# Mutating a minibinder against a GFA family protein

The target was a GFA family protein from Pseudomonadota.

Target sequence: MSYLQEGGCFCRNVRYKIKGEPVLQLFCFCSDCRMITGSDAWPGFMVRSSDFLCSLGIPKIYKKVSSEGRTVKQHFCKNCGSNLWGETEFGLISVGAGTLDNPDIFNPSNKVFTSGVPHWARVPENLESL

Starting binder sequence: GNKMKKIIGLKLTNGGTLEIFTKNDELYLKVNGKIIKSPLTPDEMIEELKKTLIEKDIKKLLILHIQNIHKASKKARKKEIYVMKAIVELR

Predicted structure:
């Protein structure tokens, strides 16, 4: 049995569909995520790229490359600015959970990159760090 | 350097261990302290990981991959990315 989830940007110009279960659900506190969101973390609902479809509209892409050579293609709405998903180089799409039509399906189990957070960051105590 | 460098170390759900190493441009796999084959092609690595990992272990491996900075050569990193793409698609 497969699940279908949907979401999109604030203005609804960009829409997506997700099938199947997510692979990972986590909060990322790295400085790139802080800067791209203007918040303390990215709430990543991570799915296989084969389970993800941009069903309406064309997002703008910002390609970031870390000093270590990792690339992420950050997709956002050019009209309203919503950050929507990051496309990793190894086949995961990290969907911003706040853009899901049903945000209550986001059930994170992990947090990453918590060592450099600003003092006001709300780092969940009940999530595993690896 | 040309010495083996561990890039991932994982405690398996069954209590065993899995470690991925690089040396030069090649990948090596150690399971429960024993090198399985030396070296592995990317496809051989995928098959060994399929035999060894359950879903919970795959999730740990992906998180470690996201967090780790490698000292692997560029060619070894490309091989690892190829392996991880295949592992992500396992159901």

All structures and outcomes here were computed, and none was confirmed by experiment.

## Round 1: P42E

Binder P42, in helix 1, had no lasting contact with the target. In the prediction, the P42E change seemed to hurt badly, so the starting sequence remained the working design. The variant could not be placed reliably on the target. Contacts did not explain this, though the proline may have supported the binder's fold.

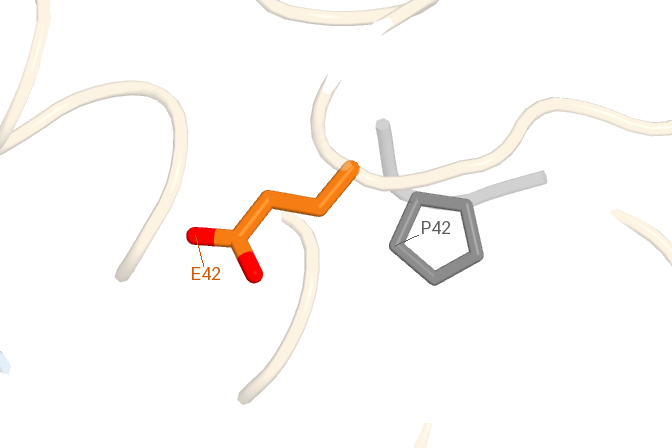
P42E overlaid on the earlier pose, with the old side chain gray and the new one orange; target residues, otherwise blue, were too distant to draw. In every panel, a dashed line is a polar contact in that particular model; the text follows the consensus of the predictions, so the two can differ.

## Round 2: L62F, I63V and I66T

In helix 2, L62 grazed target V23 and L24, while I63 rested on target L24, N110 and L130. Binder I66 met target M46 and F90 and made a backbone hydrogen bond to R70. With these mutations, engagement was predicted to be severely impaired. No dependable pose emerged. Shrinking two hydrophobic contact residues or crowding position 62 could each have been responsible.

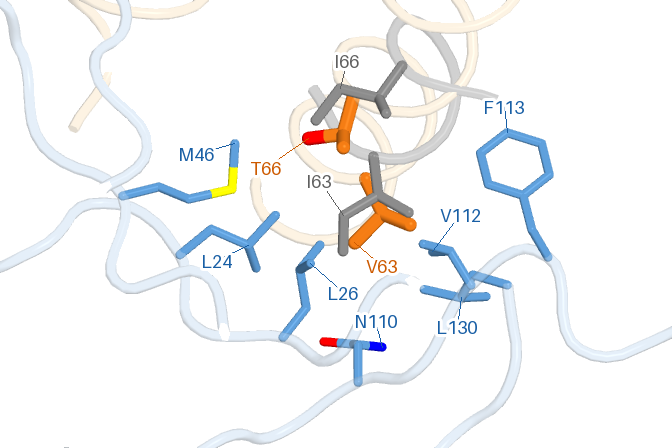
I63V and I66T with target L24, L26, M46, N110, V112, F113 and L130.

## Round 3: K59I, I66N and E89R

In helix 2, K59 lay against target L24, and I66 against target M46 and F90. In helix 3, E89 touched target R48 and hydrogen-bonded to S50. Predicted recognition was far poorer in this variant. The pose shifted: I59 met target V23 and L24, N66 only brushed target R70, and R89 lost contact. Asparagine probably suited the nonpolar patch poorly, and arginine may have been repelled by target R48.

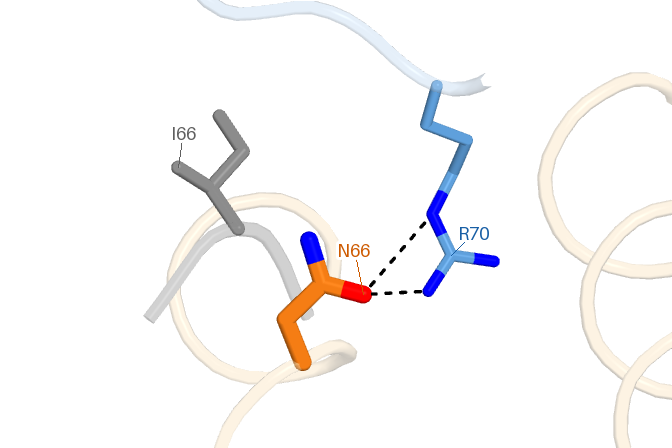
I66N near target R70, with the old binder overlaid on the new pose.

## Round 4: T22S and H65F

T22, in strand 2, was off the interface, whereas H65, in helix 2, leaned on target F90. Here the variant was predicted to bind better, and it became the working design. S22 stayed out of contact and F65 remained on target F90, although I66 lost target M46 and R70. Pairing two nonpolar rings was a plausible benefit, but neither mutation was tested alone.

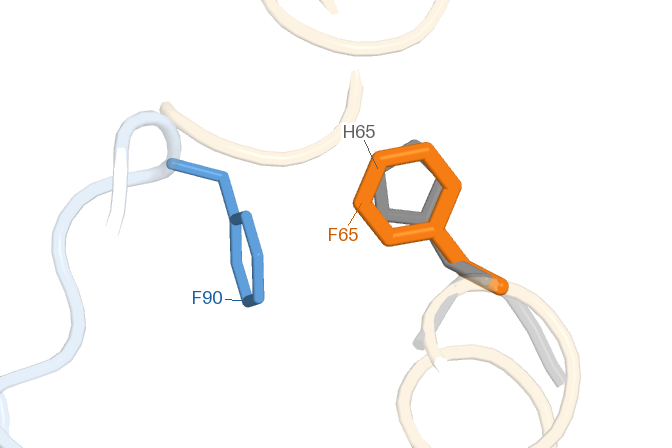
H65F beside target F90.

## Round 5: L62I

This round changed only L62, which skimmed target V23 and L24. The binder was predicted to bind more weakly than the working design. I62 settled against target L24, but binder L64 lost target L130. Isoleucine branches close to the backbone and may have disturbed how helix 2 sat.

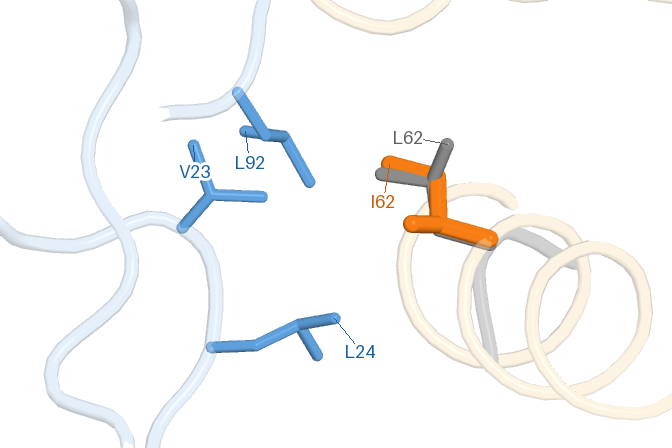
L62I with target V23, L24 and L92.

## Round 6: L62Y and I81V

L62 lightly touched target V23 and L24, and I81, in helix 3, rested on target E89 and F90. The change seemed to hurt predicted binding greatly. No reliable pose was found. As with phenylalanine, a ring may have fitted position 62 poorly, though the shorter V81 could also have contributed.

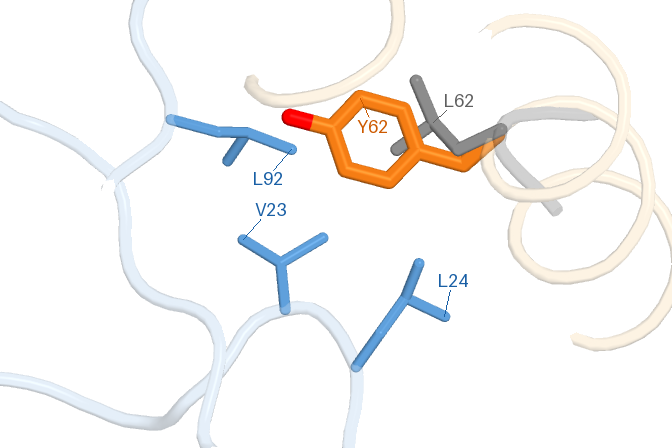
L62Y with target V23, L24 and L92.

## Round 7: E26K, I69Q and Y82K

I69, in helix 2, contacted target R70; E26 in strand 3 and Y82 in helix 3 had no regular partners. With these mutations, engagement was expected to be roughly preserved, and they were not kept. Q69 reached target E68 and F113, while K26 and K82 stayed clear. Binder I66 regained target M46 as H70 lost target E68, so gains and losses perhaps cancelled.

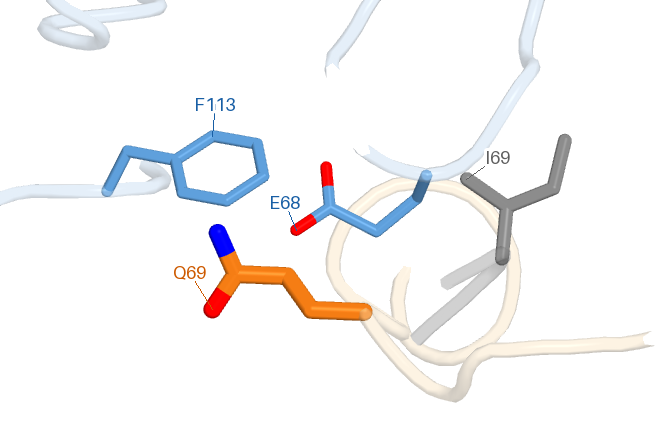
I69Q with target E68 and F113, the old binder overlaid on the new pose.

## Round 8: I69Q, H70G and A76V

In helix 2, I69 touched target R70 and H70 touched target E68; A76, in helix 3, had no stable contact. Modelled recognition was better in this variant, and all three mutations joined the working design. Q69 lay along target R70, G70 only grazed target E68, V76 stayed clear, and I66 recovered target M46. Removing the histidine side chain may have let the helix settle, but its contribution was not isolated.

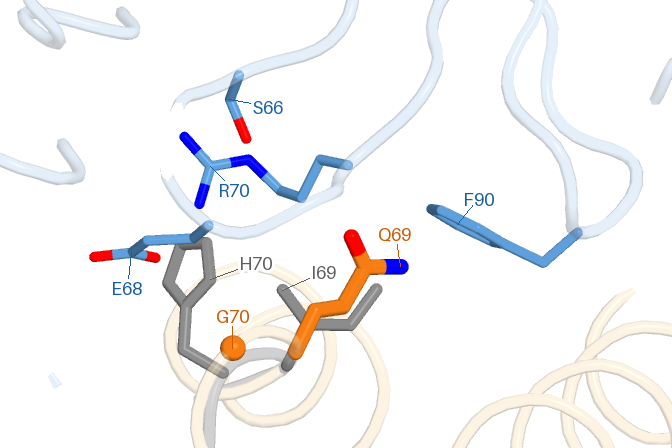
I69Q and H70G with target S66, E68, R70 and F90.

## Round 9: V88P

V88, in helix 3, nestled against target R48 and L92 and made a backbone hydrogen bond to R48. This one was predicted to bind far worse. It had no credible pose. Proline lacks an amide hydrogen and constrains the backbone, so it probably disrupted the helix and that bond.

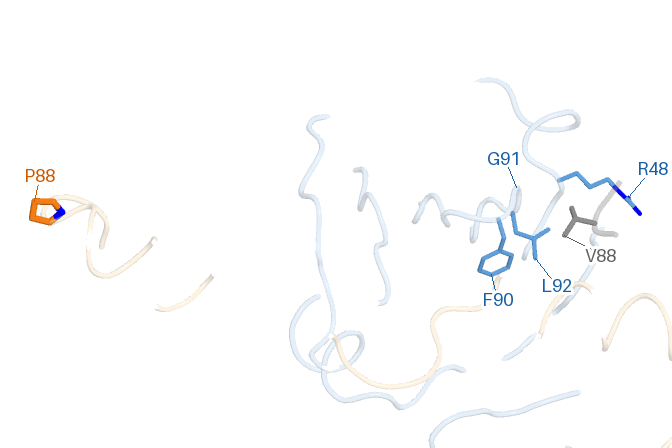
V88P overlaid on the earlier pose, with target R48, F90, G91 and L92.

## Round 10: S38K, K59D and K85S

Loop residue S38 was off the interface, K59 contacted target L24, and K85, in helix 3, lay across target F90. Computed binding was much weaker than for the working design. K38 stayed clear and D59 kept its contact, but S85 merely brushed target E89, F90 and G91. Binder V88 also lost its bond to target R48. Serine probably could not replace lysine's long hydrocarbon stem, though the charge reversal at 59 may also have mattered.

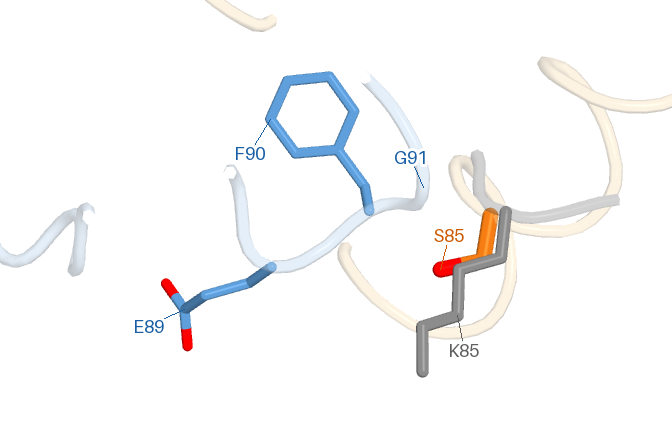
K85S with target E89, F90 and G91.

## Round 11: F65Q and R91K

F65 sat on target F90. The terminal R91 formed a salt bridge with target D51 and touched the like-charged target R48. The change seemed to do little to predicted binding and was not retained. Q65 still met target F90, while K91 only skimmed target R48. Neither the ring nor the salt bridge appeared essential, unless opposing effects cancelled.

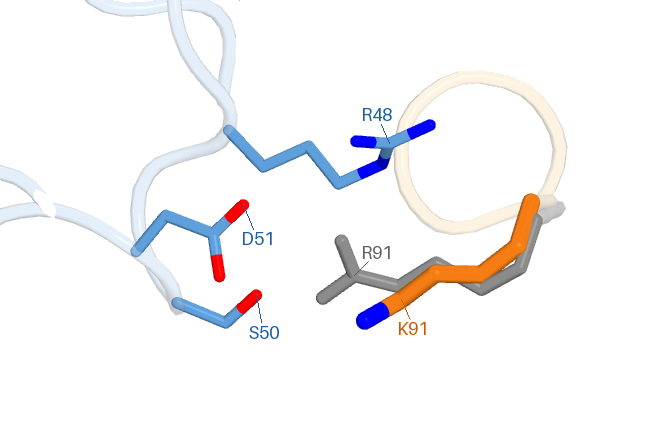
R91K with target R48, S50 and D51.

## Round 12: I66V and K85Y

I66 spanned target M46 and F90, and K85 also touched target F90. With this pair, engagement was predicted to be greatly impaired. V66 kept only target F90, while Y85 met target F90 and G91 and hydrogen-bonded to S49. The added contacts apparently could not offset a shorter side chain at 66, or tyrosine itself fitted poorly.

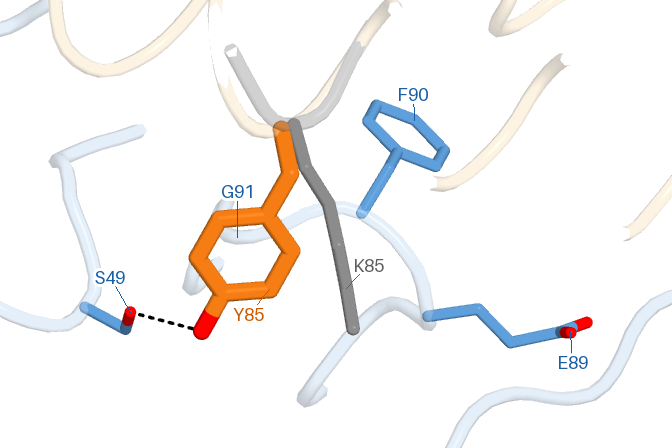
K85Y with target S49, E89, F90 and G91.

## Round 13: E80L

E80, in helix 3, had no persistent target contact. Predicted recognition was better in the E80L variant, which became the working design. L80 also stayed off the target, but binder I66 gained target F113. The benefit was presumably indirect, perhaps through a steadier helix or better packing within the binder.

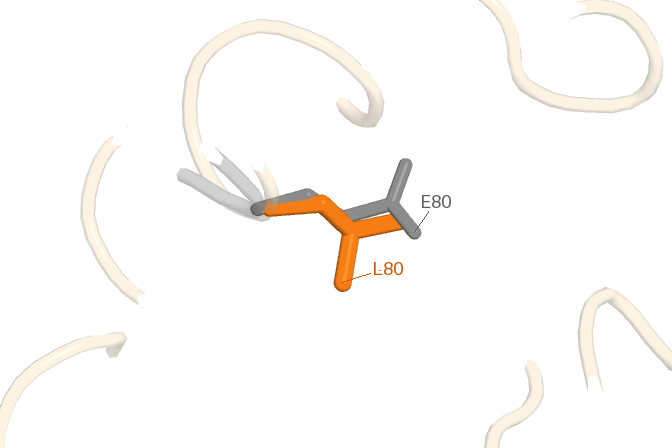
E80L, with no target residue near enough to draw.

## Round 14: L62H and L64Q

In helix 2, L62 grazed target V23 and L24, and L64 rested on target L130. The upshot was far worse predicted binding. H62 only brushed target L24, F90 and L92, and Q64 scarcely reached target L130. Polar replacements probably weakened hydrophobic packing, and position 62 may again have missed leucine's shape.

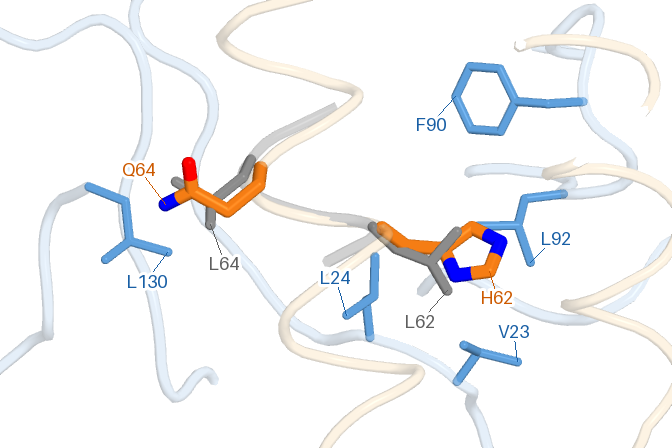
L62H and L64Q with target V23, L24, F90, L92 and L130.

## Round 15: Q67W and L90I

Q67, in helix 2, touched target V112 and hydrogen-bonded to the backbone of target L130. L90, in the tail, made a backbone hydrogen bond to target R48. This binder was expected to bind more weakly than the working design. I90 kept its bond. W67 covered target V112, F113 and L130 but lost the hydrogen bond, and binder K60 and L64 left target L130. Bulk may have been a poor substitute for a well-placed amide.

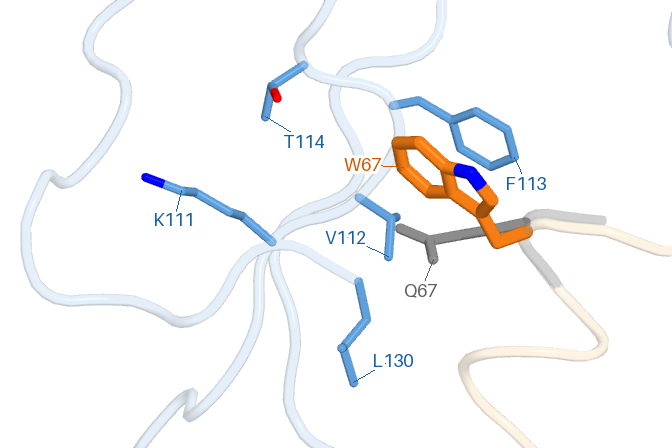
Q67W with target K111, V112, F113, T114 and L130.

## Round 16: K85Y, E89R and R91Q

K85 lay on target F90, E89 skimmed target R48 and S50, and R91 sat near target R48. The change seemed to hurt modelled binding severely. Y85 met target F90 and G91, R89 lost contact, and Q91 touched target V23 and made a backbone hydrogen bond to R48. Binder I66, I81 and L90 lost their links to target F113, F90 and R48, respectively. K85Y and E89R had each accompanied earlier losses, making both suspect without isolating either.

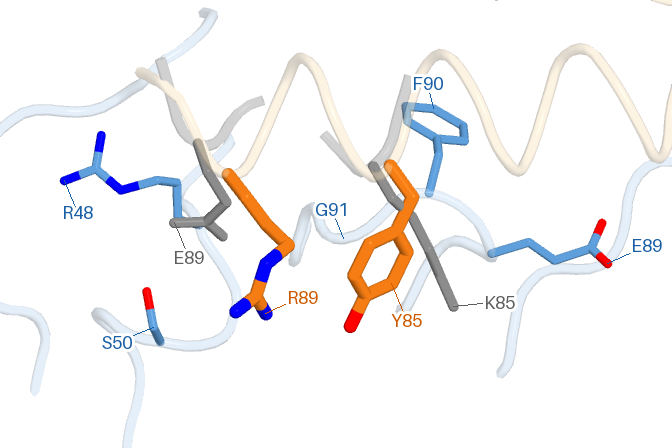
K85Y and E89R with target R48, S50, E89, F90 and G91.

## Round 17: I81L and L90F

I81 contacted target E89 and F90, and L90 held its backbone bond to target R48. With these mutations, predicted engagement was about the same, and the working design stood. L81 kept both partners, suggesting that a similarly sized aliphatic residue sufficed. Binder F90 only grazed target R48, a loss perhaps offset by a new salt bridge from binder R77 to target E89.

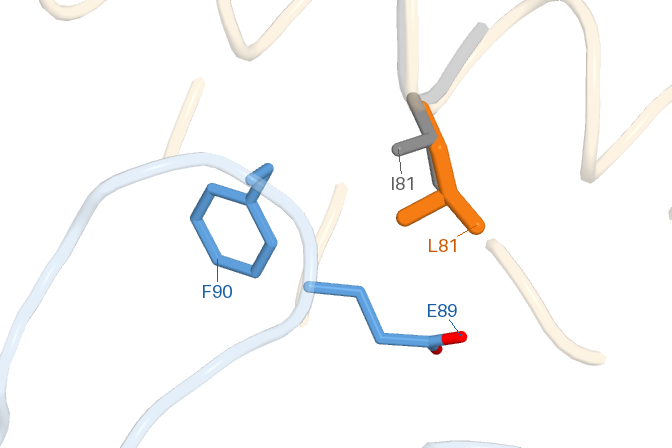
I81L with target E89 and F90.

## The final design

The best design came from round 13 and carried T22S, H65F, I69Q, H70G, A76V and E80L. It was predicted to bind far better than the start, with a confidently modelled interface.

Final sequence: GNKMKKIIGLKLTNGGTLEIFSKNDELYLKVNGKIIKSPLTPDEMIEELKKTLIEKDIKKLLILFIQNQGKASKKVRKKLIYVMKAIVELR

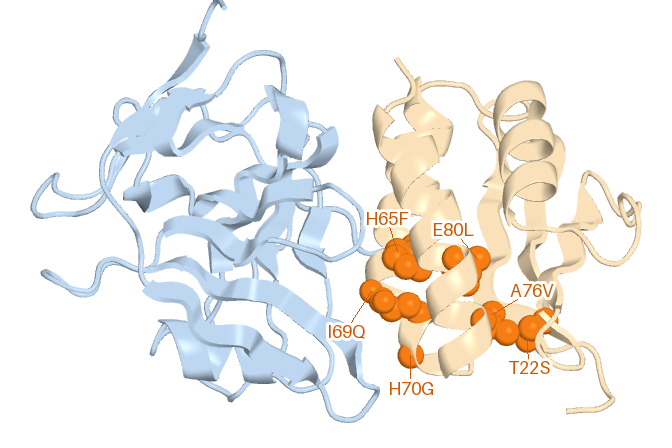
The final complex, with the target pale blue, the binder pale orange and the mutated side chains as orange spheres.

## What the predictions favored

The predictions favored a largely nonpolar face on binder helix 2: I63 against target L24, N110 and L130, L64 against target L130, and I66 across target M46, F90 and F113. Binder Q67 added a hydrogen bond to the target backbone. Leucine was preferred at 62, while 65 appeared to accept phenylalanine or glutamine.

On helix 3, they favored isoleucine or leucine at 81 and lysine's long stem at 85, both against target F90, plus leucine at 80, off the interface. Binder V88 and L90 held target R48 through backbone hydrogen bonds, though positions 90 and 91 seemed tolerant.

The clearest mutations to avoid were P42E, V88P and, less severely, L62I, each tested alone. Combined mutations also argued, less certainly, against rings at 62, smaller or polar residues at 63, 64 and 66, tryptophan at 67, replacing K59 or K85, and arginine at 89.